Student: The target is a MobA/MobL family protein from Negativicutes, with this sequence: MALYYFGNHPHAKRADGTKINTRAHYDYICRQGLYANMKGKKEDLVFTCSGNLPGWAQDAGEFWDAAEENRRAKGRAYREIRMGLQEELSLDDNIALVEDFLKESGIGKNHAFTYAIHDKEAAYDHDHRNIHCHLMFCEKSIEKDRPLGPDMYFKQYAVNQHGEPCSGYLADRYYQSHYGNAAMRKM

The starting design is a 66-residue minibinder: MIENYFSIEGLDDEEEALRLVRIFARHYLRRIRREFPGEPIEVDTFFSFNGEPPRPIEISEEEIER

Structure prediction before any mutation:
């Protein structure tokens, strides 16, 4: 289950009322940091992957810290998709399935992401597995050839006819070159 | 018989969520058929949007083979 509501509230919260911290969520799905030694959690992690991280982020944790620091008060720091996976497929096949999804959805092209696959015994049947994938991704689509520092990476901005950041009446179009094709506008 | 459940949360647009589910579901079906060639495996696909009760969706043969 996704852990939070992103409506128009300035600060998203979990269903139990606790605030959502982007880094903490990343650590949670990757079974690290404060969540490395939680009862029964470390054993269920079978795979993690992060991709499309900008050069200024030394690792995914630094990226998700920056995403939280730079989100707008009413904005979302990340989007999450939780995918049920099936025990009939091998781990390699489930990884390939997630990668096929990333490719066709467009998320894997220009969006920074982290996903983690958890595999645990089904609570109601010891002969079956409960396998799922958490995919976190940044809704910004950043083209490979336009590296942005953390102070600009998360901003929405206009570009002129030469693809350069600008403002006001000089704008040719609004953030088209940094959101890629329109798929993410409707995520 | 396999029942395949997809749950998507955190999206505002149900049509976009369904589009993503269909992408995942058809890749899943292609891999099941590759892993178990010639076996009559039936897969029922269910979709849940933002915690709503799952509902069935159909993935056509045309969509799988594309």

How does it sit on the target?

Tutor: All structures and outcomes here are computed predictions, not experimental measurements. The binder leans mainly on its first helix. Its F24 rests on a hydrophobic patch formed by target M83, L85, L97 and F101, with binder L20, I23 and Y28 around it. Along the edge, binder R26 forms a salt bridge with target E104, and binder R31 with target D93 and D100.

Student: What do L11→K, in a loop, and Y28→M, in that helix, do?

Tutor: The variant is predicted to bind more tightly and becomes the incumbent, the design that further substitutions build on. Position 11 only grazes target R79 either way. M28 keeps the tyrosine's contacts with target Q86 and L97 but leaves L89, while binder I32 gains target Q86. Flexible methionine may fit this spot more easily, though neither substitution is isolated.

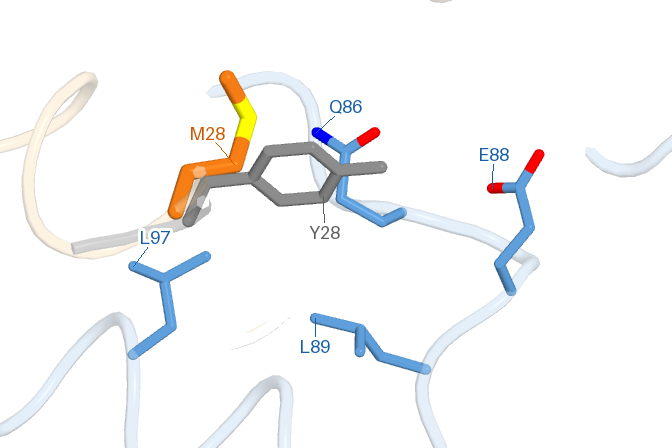
Y28→M beside target Q86, L89 and L97, with the old side chain gray, the new one orange and target residues blue. Dashes in these pictures mark polar contacts in a single prediction; the discussion ignores those that don't recur across predictions.

Student: What about S7→E and E9→D in the first strand, with K11→L?

Tutor: The modelled interaction gets stronger, and all three carry forward. Positions 7 and 9 previously had no steady contact. In a shifted pose, both form salt bridges with target R82, E7 hydrogen-bonds to target H9, and the restored L11 makes a backbone hydrogen bond to target N8. Binder Y5, E7 and D9 also pair backbones with target G84, R82 and E80. The acids plausibly help align the strand, despite the like charge of target E80 near D9.

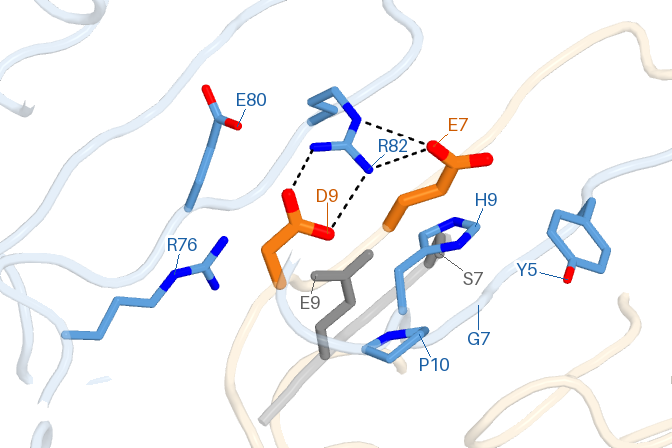
S7→E and E9→D with target H9, R76, E80 and R82.

Student: And R19→K and I23→Y in the helix, plus F36→A in a loop?

Tutor: The predicted effect is strongly negative. In the incumbent, R19 hydrogen-bonds to the backbone of target S105, I23 lies against target F101, E104 and S105, and F36 touches target E88. The variant has no reliable placement, so there are no new contacts to compare. Tyrosine might crowd position 23, but that is conjecture.

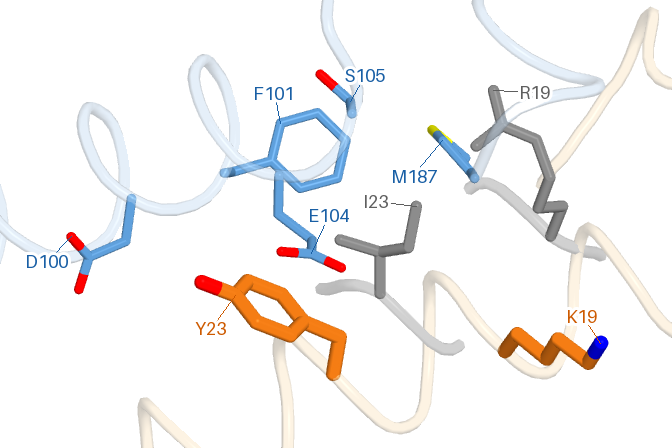
I23→Y and R19→K with target F101, E104 and S105.

Student: How do E3→L and D9→Q, both in the first strand, fare?

Tutor: They are predicted to destabilize the complex. Position 3 stays marginal. Q9 gives up the salt bridge to target R82 and the backbone pairing with target E80, and merely brushes target F6. The lost charge seems the likelier cause.

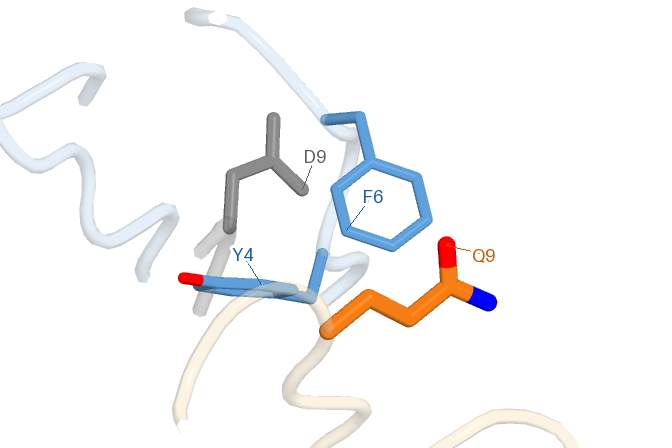
D9→Q near target Y4 and F6, with the old binder laid onto the new pose.

Student: Suppose the helix takes F24→Y and R31→K.

Tutor: Predicted binding is about the same, so the incumbent stays. Y24 still lies against target M83 and F101, trading contact with L85 and L97 for hydrogen bonds to target Q86 and the G84 backbone. K31 keeps the salt bridge to target D100 but not D93. Preserving an aromatic ring and a positive charge may be enough.

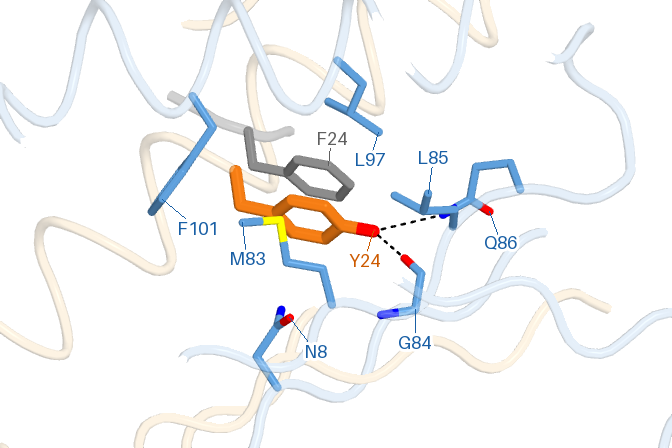
F24→Y among target M83, G84, Q86 and F101.

Student: What happens with I23→K and A25→W in the helix, and F46→I in the second strand?

Tutor: This variant is predicted to bind far more weakly. K23 forms a salt bridge with target E104 but abandons target F101 and S105, and binder R26 and H27 lose their bonds to E104 as the pose shifts. W25 loses alanine's contact with target F6, while I46 loses backbone pairing with target Y4 and F6. Any of the three could contribute.

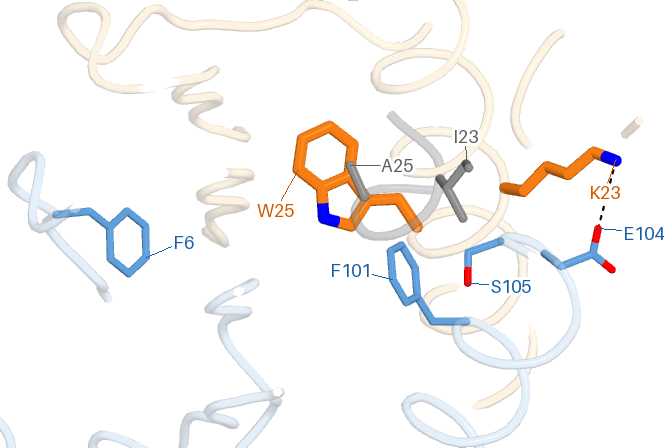
I23→K and A25→W with target F6, F101, E104 and S105.

Student: And E16→M with F24→L, both helical?

Tutor: The modelled interaction gets much weaker. L24 retains target M83, L97 and F101 but not L85. The pose moves, previously unengaged position 16 meets target M184 and R185, and binder F6 comes away from target I81 and F101. Leucine may fill the patch less well than a ring, although M16 could also favor the displaced pose.

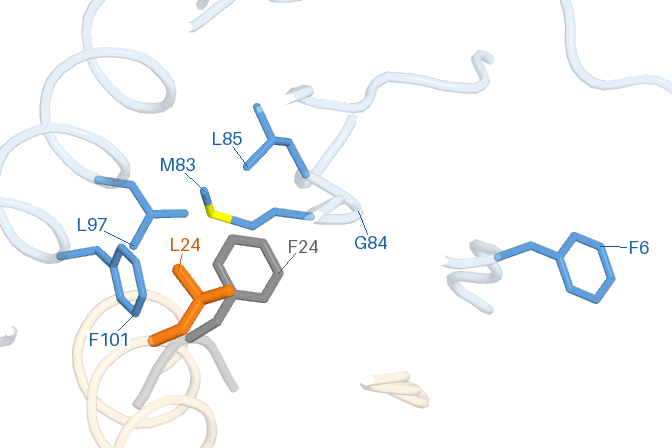
F24→L among target M83, L85, L97 and F101.

Student: What of E7→K, together with V43→Y in a loop?

Tutor: The predicted effect is negative. Position 7 loses target H9 and R82 and, in a shifted pose, lies by target Y4 and Y5. Binder Y5 no longer pairs with target G84, and Y43 loses valine's contact with target Y4. Lysine facing arginine would plausibly repel it, though the bulkier Y43 may contribute too.

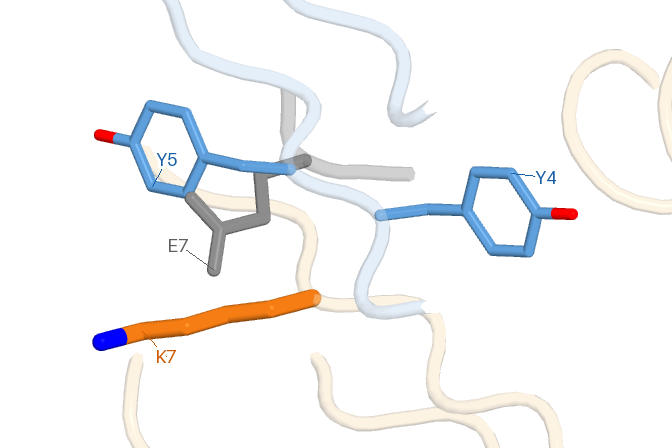
E7→K near target Y4 and Y5, with the old binder superimposed on the new pose.

Student: What does T45→G do by itself in the second strand?

Tutor: It is predicted to stabilize the complex, giving a new incumbent. Threonine rests against target F6, whereas glycine hardly reaches target Y4 and F6. Elsewhere, binder A17 gains target N8 and binder F24 gains target Y4, though R31 loses its salt bridge to target D93. Removing the side chain may let the target strand settle closer to the binder's helix.

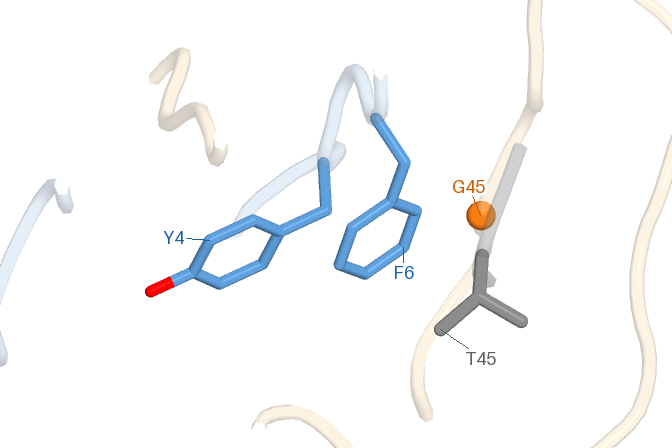
T45→G beside target Y4 and F6.

Student: How about E3→M and R19→V?

Tutor: The modelled interaction is essentially unchanged, and neither is kept. M3 lies along target L3, Y4 and Y5, where glutamate only skims L3. V19 exchanges the hydrogen bond to target S105 for contact with target M187. Gains and losses may cancel, or both may matter little.

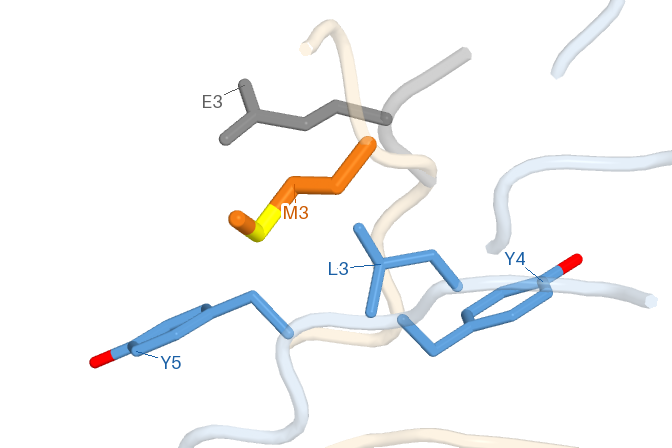
E3→M with target L3, Y4 and Y5.

Student: And F6→L in the first strand, with H27→Y and R31→N in the helix?

Tutor: Together they are predicted to destabilize the complex greatly. Binder L6 keeps target F6, I81 and F101, but loses target M83 and a backbone bond to target Y5. Y27 preserves the hydrogen bond to target E104. N31 touches target L89 in place of A96 and L97, and loses the D100 salt bridge. The shorter side chains at 6 and 31 are the likelier culprits.

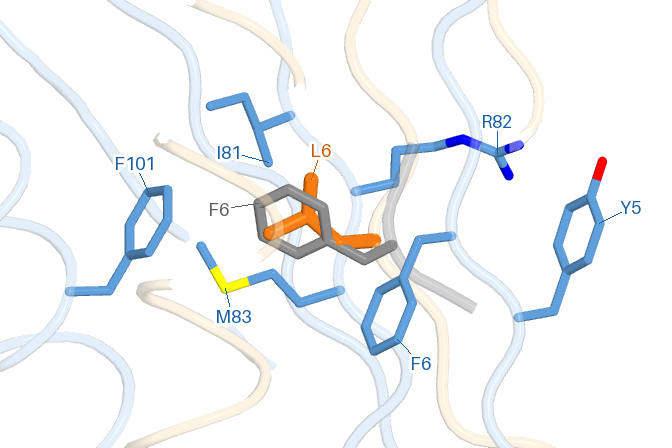
Binder F6→L among target F6, I81, M83 and F101.

Student: What about E35→A and F36→L, where the helix runs into a loop?

Tutor: The predicted effect is neutral, so the incumbent stands. A35 removes a negative charge near target D93, and binder R31 regains its salt bridge there. However, A35 scarcely reaches target L89, and L36 loses target E88. This edge of the interface appears tolerant.

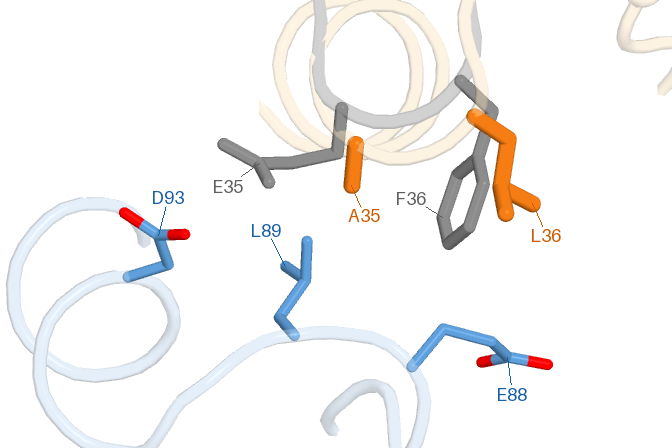
E35→A and F36→L near target E88, L89 and D93.

Student: What comes of M28→F alone?

Tutor: It is predicted to bind about as tightly, and methionine stays. Phenylalanine keeps target Q86 and L97 but loses target Y4, while hydrogen bonds rearrange along the binder's first strand. Either nonpolar side chain seems to serve.

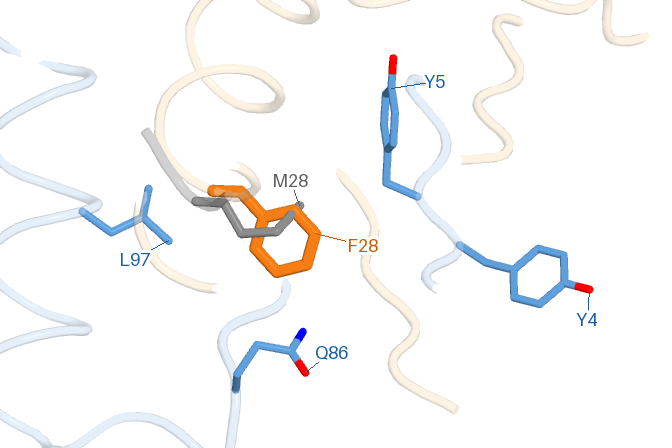
M28→F with target Y4, Q86 and L97.

Student: And F46→I alone?

Tutor: The modelled interaction gets far weaker. F46 touches target L3 and pairs its backbone with target Y4 and F6; I46 holds no steady contact. The pose shifts, and the binder's first strand changes partners, its Y5 pairing with target Y4 instead of G84. Isoleucine has the same backbone groups, so the ring probably supports the arrangement that lets them bond. This substitution could also account for much of the loss in the earlier variant containing it.

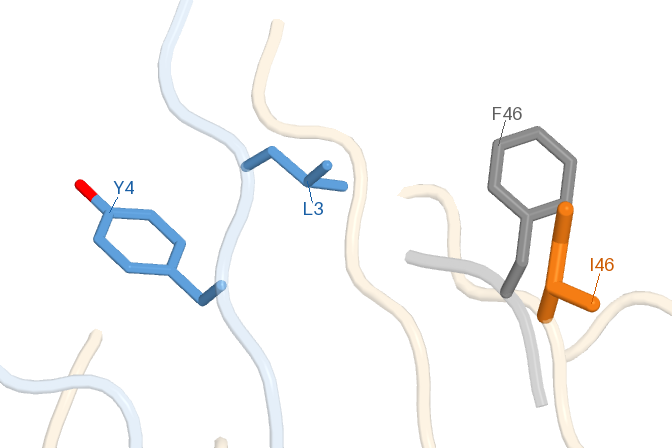
F46→I beside target L3 and Y4.

Student: What if M28→F comes with E3→R and, in the second strand, F47→Y?

Tutor: Predicted binding hardly changes, and none carries forward. R3 rests more fully on target L3, F28 again keeps target Q86 and L97 without Y4, and Y47 loses target F6. Binder N4 and F6 also lose backbone bonds to target Y5. The contacts don't explain why these losses cost so little.

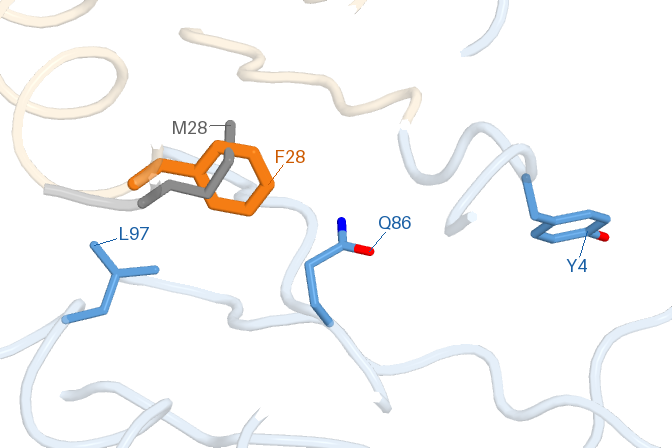
M28→F alongside target Y4, Q86 and L97.

Student: How does F24→P turn out?

Tutor: It is predicted to destabilize the complex severely, leaving no dependable bound arrangement. The incumbent's F24 contacts target Y4, M83, L85, L97 and F101. Proline cannot span that patch and lacks the backbone NH needed within a helix, so it probably harms both packing and fold.

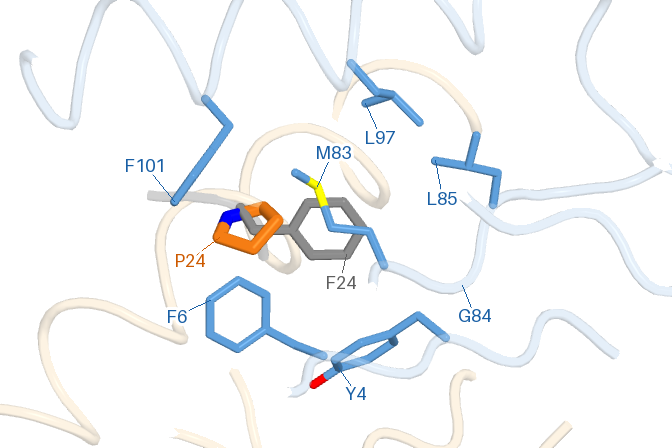
F24→P with target Y4, M83, L85, L97 and F101.

Student: What about E3→L, E7→V and G45→S?

Tutor: This variant is predicted to bind more weakly. V7 keeps backbone pairing with target R82 but loses the salt bridge and the contact with target H9. Binder L3 gains a backbone bond to target L3, S45 makes no steady contact, and binder N4 and F6 lose their pairing with target Y5. The missing acid fits the earlier results at position 7, but a side chain at 45 may also matter.

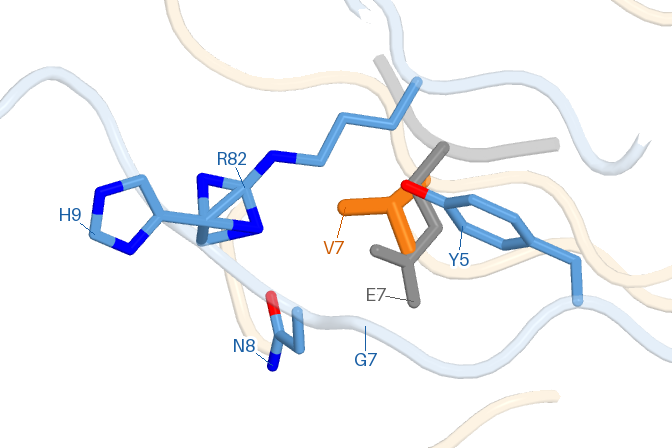
E7→V near target Y5, H9 and R82.

Student: And D12→A in a loop, with F49→L in the second strand?

Tutor: The predicted effect is negative. Position 12 has no steady contact in either form, while L49 loses the ring's contact with target N8. Binder A17 also leaves N8, F24 leaves target Y4, and D9 loses its salt bridge to target R82. F49 may brace this region, though an indirect role for D12 is possible.

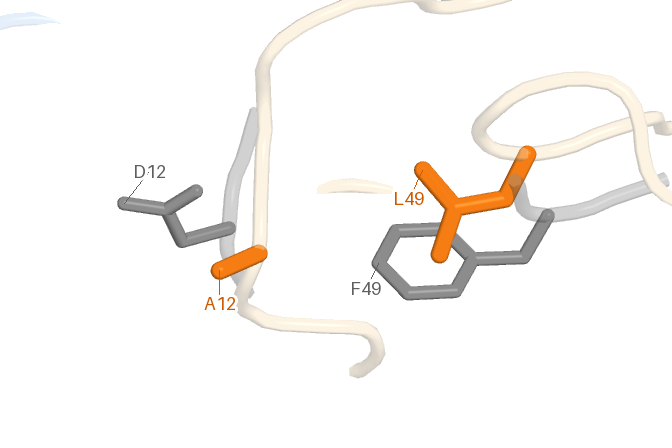
F49→L and D12→A, with the old binder laid onto the new pose and no target residue close enough to draw.

Student: Which design is best overall?

Tutor: The incumbent carrying S7→E, E9→D, Y28→M and T45→G, with its original L11 restored. It is predicted to bind far more tightly than the start, with a confidently modelled interface: MIENYFEIDGLDDEEEALRLVRIFARHMLRRIRREFPGEPIEVDGFFSFNGEPPRPIEISEEEIER

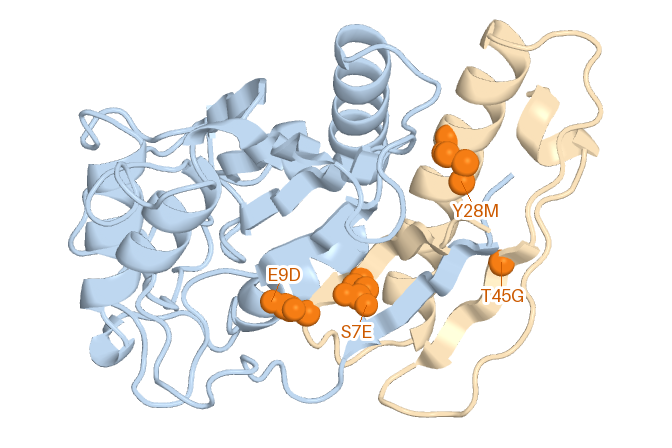
The whole final complex, with the target pale blue, the binder pale orange and side chains that differ from the start as orange spheres.

Student: So what does this target want from a binder?

Tutor: The predictions favor strands that pair with the target's backbone along L3 to H9 and E80 to G84, beside a helix covering its hydrophobic patch. On the binder's strands, they favor acids at 7 and 9 facing target R82, glycine at 45, and phenylalanine at 46, probably also at 6 and 49. On the helix, they favor an aromatic ring at 24, methionine or phenylalanine at 28, and, less certainly, isoleucine at 23 and a positive charge at 31 facing target D100. Binder positions 3, 35 and 47 look tolerant.

The clearest things to avoid are proline at 24 and isoleucine at 46. Variants with several substitutions also argue against removing the acids at 7 and 9 or shrinking the rings at 6, 24 and 49 to leucine.